A phenylalanine in a loop near the C-terminus marked one edge of the binding site on the target, a bacterial transposon-transfer assisting protein. The site combined such loops with helices bearing both nonpolar and polar side chains.

Target sequence: MTKFTNDEMNLMCIYSAGSSRAGLMQKLTEMKKYLERDEVQLLELTEGALAKLGTMTDEEFGQLELYPDFDI

Starting binder, a nanobody (VHH): EVQLVESGGGLVQPGGSLTLSCAASGFIFGDPPMAWYRQAPGKKRELVAGITSSGNTKYMDSVKGRFTISRDNAKNSVYLQMNSLRAEDTAVYYCATGFNHRTPDGEPVLLAVLWGQGTLVTVSS

Predicted starting complex, target first:
Amino acid sequence: MTKFTNDEMNLMCIYSAGSSRAGLMQKLTEMKKYLERDEVQLLELTEGALAKLGTMTDEEFGQLELYPDFDI
Amino acid sequence: EVQLVESGGGLVQPGGSLTLSCAASGFIFGDPPMAWYRQAPGKKRELVAGITSSGNTKYMDSVKGRFTISRDNAKNSVYLQMNSLRAEDTAVYYCATGFNHRTPDGEPVLLAVLWGQGTLVTVSS
């Protein structure tokens, strides 16, 4: 079972509004193109989420329970 | 899909005031922290003001007392009231959202992960 970090879950919650797994991956990939070189933390977070999404089936993604924790 | 749309930018005289608005759509999971960033030509994007889900605010030193960030969660909107504007406030202003990332030091830091298209503010005589 693919396990996402809290930061990865929050990132996906912000970007996932109604998206399929492929749609979410596309949005994250597009966002990544606009990151500045000094935004290393966001780049690494995004690449981590994309790698994990890439290992999932669409069925596994459909069963994923997104749970945001924005203020901690 | 989440989209942030800024408005309210324009040309103002030094000492003038301007209110920026940011409308957000597609937030499914609560009221994430929101922030305003700005980027002047040739400079890095910098945090101007932030506001948490609960309404706690933070400002960069150079704008304290002049700028006020606020939010209306029912409208998924965030605002920046800018008073006593100076030439050095000239920049493209970006609305942003994200979440608080806890550093190893235990200090929460806003990690902005989504930005709007920006609105230009020019402060000029």

All structures were computed rather than measured, as was each verdict on whether binding rose, fell or held. Numbering is sequential along each chain, not by an antibody scheme. All mutations were in the binder, and each mutant was made from and compared with the reference, the best design up to that point.

## Mutant 1: P32L

The binder was altered by P32L, at a CDR1 proline that rested against target F70. Its predicted grip was thereby loosened, and the proline was kept. No reliable binding pose emerged. The rigid proline ring may have shaped the loop while fitting closely against the aromatic ring.

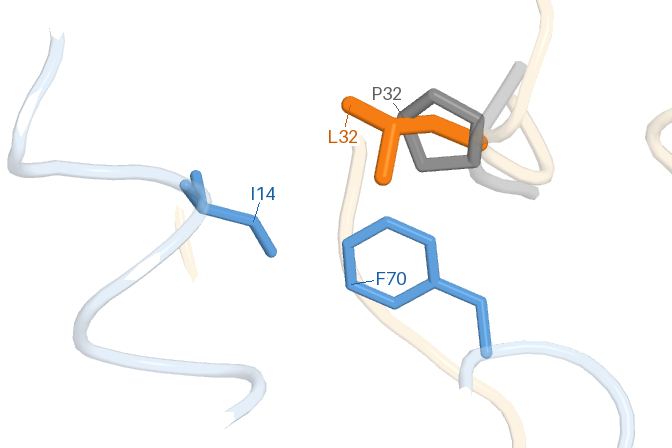
P32L is shown with the old side chain in gray, the new one in orange, and target I14 and F70 in blue. Each close-up shows one of several predicted models, with close polar atoms joined by dashes; the text counts only contacts that most of the models share.

## Mutant 2: I28N/N100H

I28 in CDR1 had no stable contact, and N100 in CDR3 only grazed target F70, D71 and I72. With I28N/N100H, the binder was predicted to bind about as tightly, and neither mutation was retained. N28 brushed target A17 and H100 lay against target I72, contacts that together apparently added little.

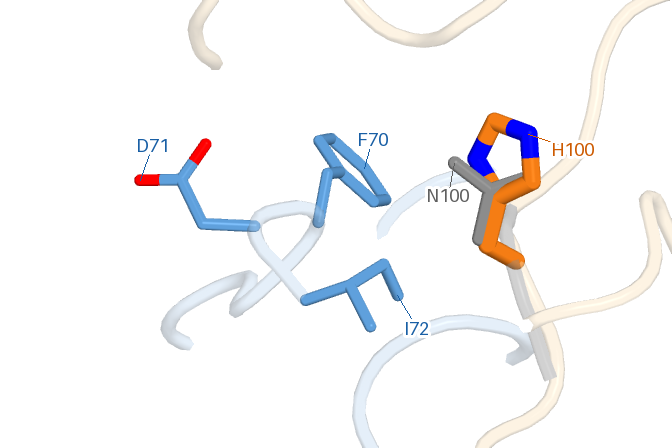
N100H is shown beside target F70, D71 and I72.

## Mutant 3: P32N

P32N put a polar amide in place of the proline that touched target F70. If this mutation was made, binding was expected to be poorer, so the reference stood. The mutant could not be placed with confidence. Since nonpolar and polar replacements both fell short, proline's shape probably mattered more than hydrophobicity alone.

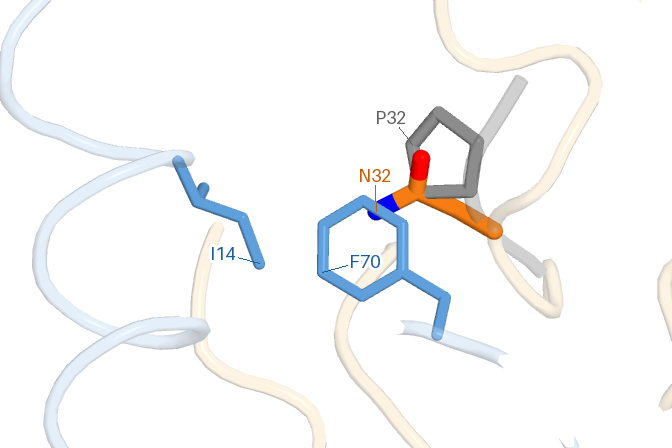
P32N is shown with target I14 and F70.

## Mutant 4: I28Q/H101R

I28 lacked a steady partner, while H101 in CDR3 hydrogen-bonded to target D7 and Q41. Upon I28Q/H101R, the complex was predicted to form more readily, and this mutant became the reference. Q28 settled against target A17, and R101 formed a salt bridge with target D7 while keeping the bond to Q41. Arginine's reach and dependable positive charge plausibly suited the aspartate, although neither mutation was tested alone.

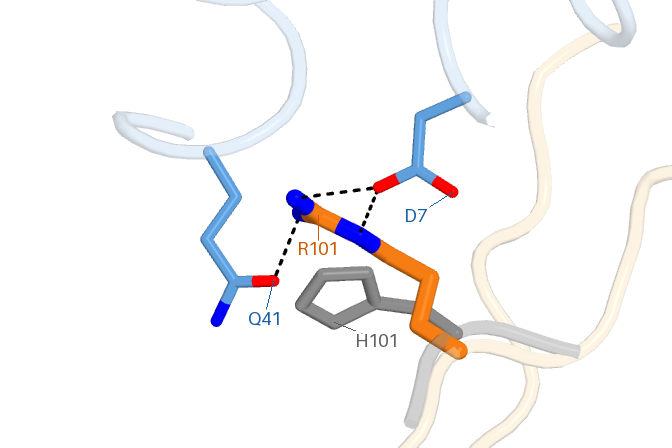
H101R is shown with target D7 and Q41.

## Mutant 5: F29V

F29V shortened a CDR1 side chain that lay against target C13 and P68. Predicted binding after this mutation was sharply reduced, and F29 was kept. No dependable pose was found. Valine, though nonpolar, was probably too short to cover the surface reached by the ring.

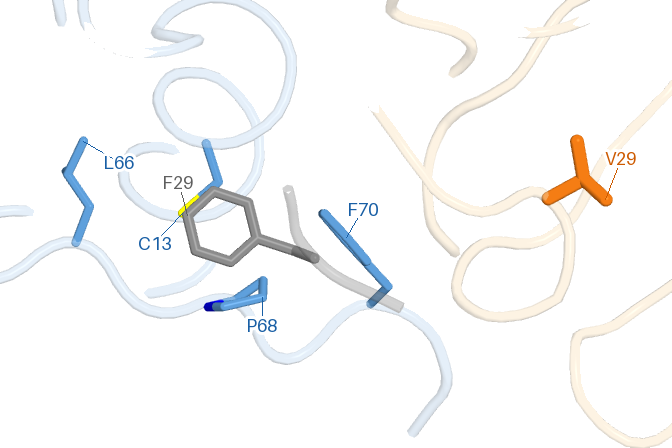
F29V is overlaid on the reference pose with target C13, L66, P68 and F70.

## Mutant 6: F99H

F99 in CDR3 sat among target D7, N10, L11, I14 and F70. Binding was evaluated for F99H, which was predicted to hurt it greatly and was dropped. The binder's position became uncertain. Histidine is smaller and more polar, and it likely made a poor partner for the nonpolar side chains of this pocket.

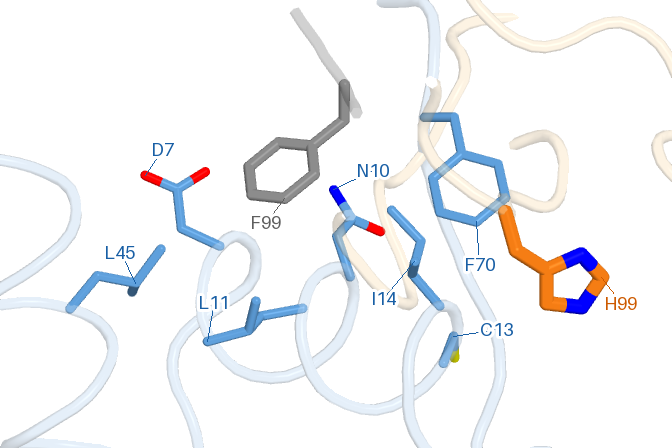
F99H is overlaid on the reference pose amid target residues including D7, N10, L11, I14 and F70.

## Mutant 7: N100F/V113L

The binder was altered by N100F/V113L in CDR3. N100 had skimmed target F70, whereas V113 had nestled among target L11, I14, Y15 and L42, with a backbone hydrogen bond to Y15. The modelled grip was loosened, and both mutations were discarded. No trustworthy pose resulted. Added bulk may have disturbed the fit, but this pair did not reveal at which position.

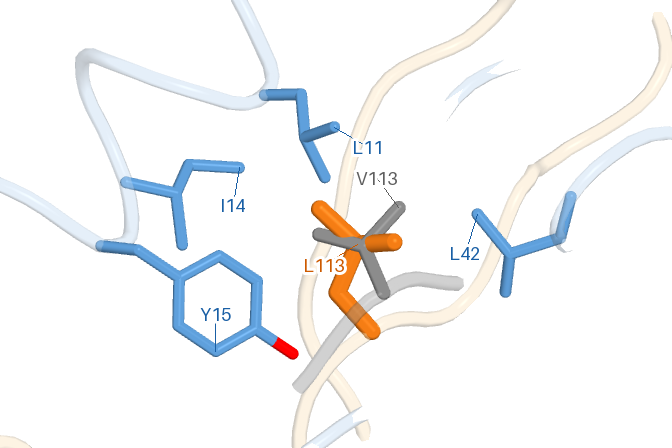
V113L is shown with target L11, I14, Y15 and L42.

## Mutant 8: Q28K

Q28 leaned on target A17. With Q28K, the binder appeared in the prediction to bind about as tightly, and Q28 stayed. K28 made no lasting contact, which suggested that the A17 contact was worth little and that H101R had supplied much of the earlier gain.

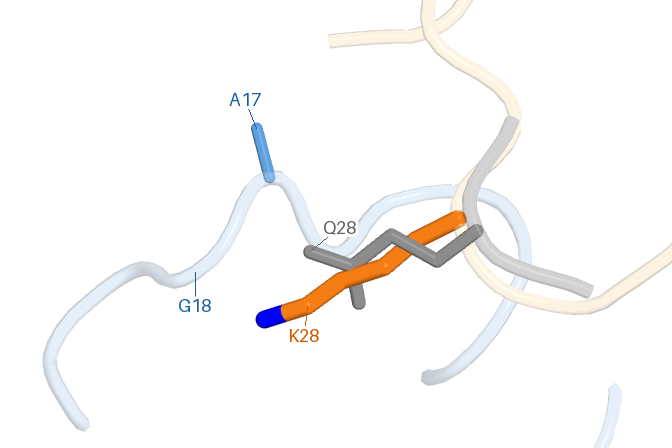
Q28K is shown near target A17 and G18.

## Mutant 9: S53R/R101N

S53 in CDR2 hydrogen-bonded to target D71, and R101 paired with target D7 and bonded to Q41. If S53R/R101N was made, binding was expected to be poorer, so the reference was unchanged. The complex could not be modelled confidently. Neutral asparagine could not have kept the salt bridge, and a long arginine may have crowded position 53, but these effects were not separated.

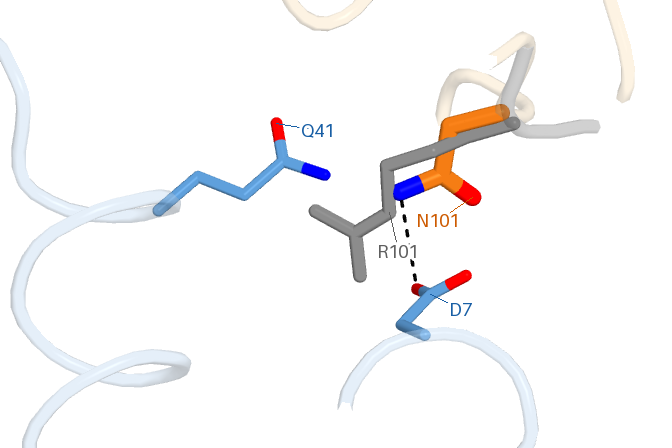
R101N is shown with target D7 and Q41.

## Mutant 10: D31I

D31 in CDR1 had no consistent contact with the target. Upon D31I, the complex was computed to form more readily, and the mutation was carried forward.

I31 had no steady partner either, so its own contacts did not explain the gain. Elsewhere, Q28 gained a hydrogen bond to the backbone of target G18, P32 met target I14, and the S53 backbone bonded to target D71. In the framework, K44 lost its salt bridge with target D38, and W115 left target L42. The mutation may have reshaped CDR1 or eased repulsion from the acidic target.

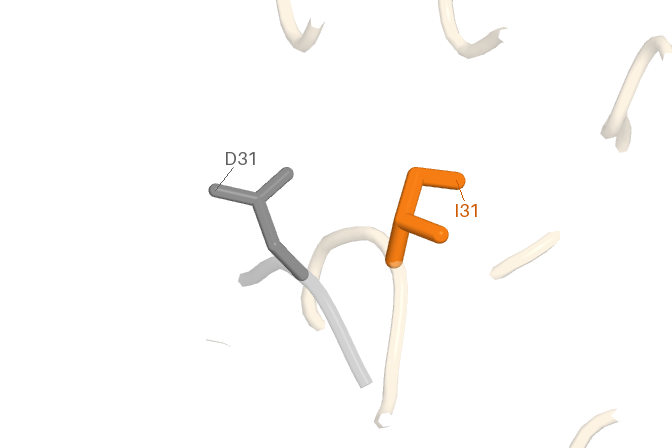
D31I is shown with no target residue close enough to be drawn.

## Mutant 11: F29S

F29S introduced a small polar residue where the ring contacted target C13, L66 and P68. Computed binding after this mutation was greatly reduced, and it was not adopted. No pose could be assigned reliably. Serine presumably left this nonpolar patch uncovered.

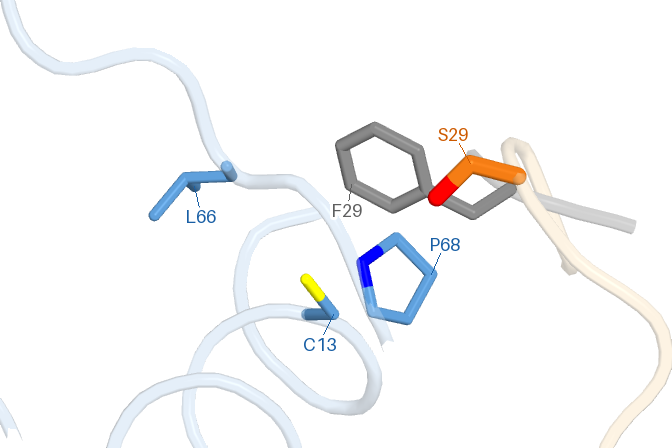
F29S is shown with target C13, L66 and P68.

## Mutant 12: N100L

N100 made only glancing contact with target D7, F70 and I72. Binding was evaluated for N100L, which was predicted to help and entered the reference. L100 rested on target D71 and formed a backbone-to-backbone hydrogen bond with target F70. Because that bond did not use the side chain, leucine may have acted by seating CDR3 better against the target's C-terminal loop.

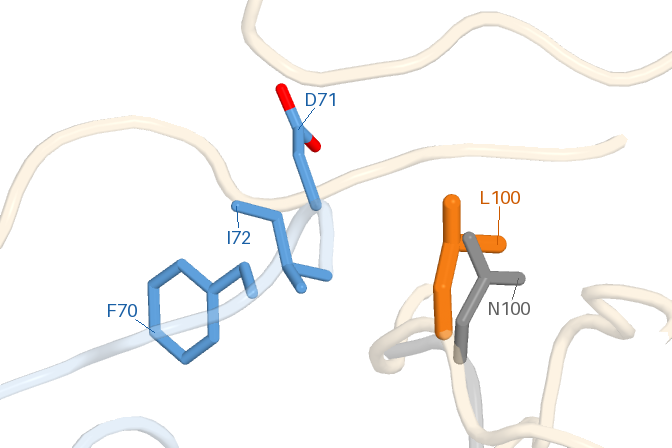
N100L is shown with target F70, D71 and I72.

## Mutant 13: F29S

The binder, now carrying L100, was again altered by F29S, removing the ring from target C13, L66 and P68. Its predicted grip was thereby loosened severely, and F29 remained.

S29 merely grazed target P68 and F70. Binder F27 lost contact with target I14, and Q28 lost its hydrogen bonds to target S16 and G18. A restored salt bridge from K44 to target D38 and a new contact from L114 to target I14 did not compensate. The ring therefore seemed to hold neighbouring CDR1 residues in place.

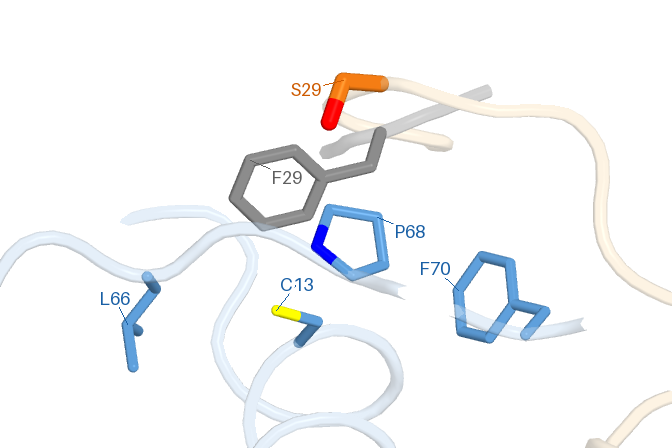
F29S is shown with target C13, L66, P68 and F70.

## Mutant 14: G26H/F29L

G26 in CDR1 lightly touched target A17, and F29 covered target C13, L66 and P68. With G26H/F29L, the binder was predicted to bind less tightly, and the pair was set aside.

H26 found no steady partner, while L29 kept target C13 and L66 but missed P68. The F27 contact with target I14 and the Q28 bond to target S16 also disappeared. The loss was milder than with valine or serine, so leucine may have partly replaced the ring, although the share due to G26H was unknown.

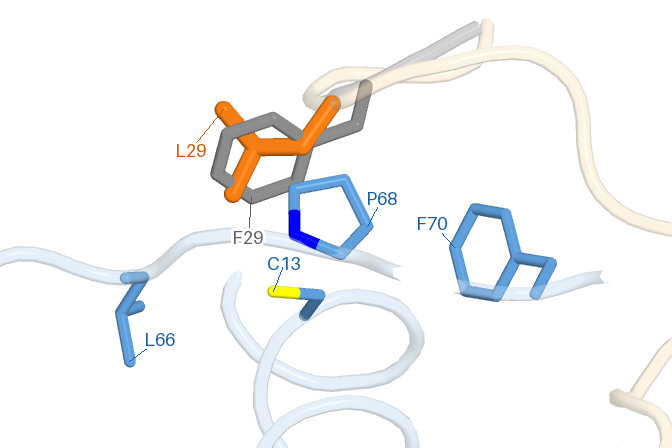
F29L is shown with target C13, L66, P68 and F70.

## Mutant 15: F29S/F99T

F29 lay on target C13, L66 and P68, and F99 on target D7, N10, L11, I14 and F70. If F29S/F99T was made, binding was expected to be far poorer, and both rings were kept. No convincing pose was obtained. Lost nonpolar packing was the likely cause, but F29S had been very costly alone, so the effect of F99T could not be isolated.

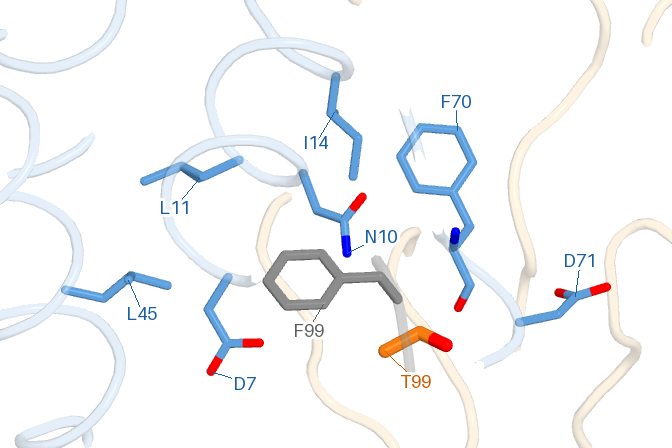
F99T is overlaid on the reference pose amid target residues including D7, N10, L11, I14 and F70.

## Mutant 16: V113L

V113 fitted among target L11, I14, Y15 and L42, with its backbone bonded to Y15. Upon V113L alone, the complex was predicted to form much less readily, and valine was retained. L113 still reached target L11, I14 and L42 but lost both interactions with Y15, and binder L114 also lost that tyrosine. The longer side chain probably pushed this stretch of CDR3 out of position.

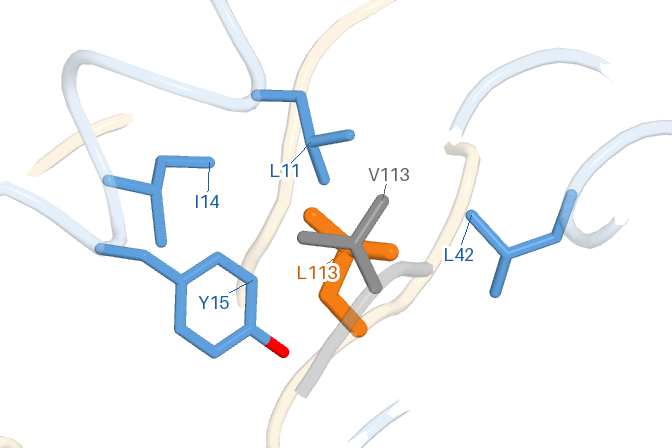
V113L is shown with target L11, I14, Y15 and L42.

## The resulting design

The best design carried I28Q/D31I/N100L/H101R and was predicted to bind far better than the start, with moderate confidence in its modelled interface.

Final sequence: EVQLVESGGGLVQPGGSLTLSCAASGFQFGIPPMAWYRQAPGKKRELVAGITSSGNTKYMDSVKGRFTISRDNAKNSVYLQMNSLRAEDTAVYYCATGFLRRTPDGEPVLLAVLWGQGTLVTVSS

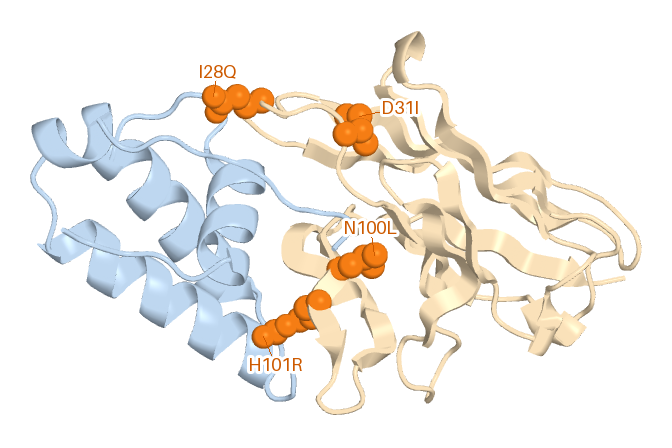
The whole final complex is shown with the target in pale blue, the binder in pale orange, and side chains that differ from the start as orange spheres.

## What the predictions favored

The predictions favored a closely fitted nonpolar core on the binder: phenylalanine at 29 against target C13, L66 and P68, phenylalanine at 99 between target L11, I14 and F70, proline at 32 on target F70, and a compact valine at 113 beside target Y15.

Around this core, they favored a long, positive arginine at 101 facing target D7 and Q41, although that position was only changed in pairs. They also preferred leucine to asparagine at 100, beside the target's C-terminal loop, and isoleucine to aspartate at 31. Position 28 accepted glutamine or lysine. The changes they disfavored were smaller or more polar side chains at 29 and 99, replacement of P32, and extra length at 113.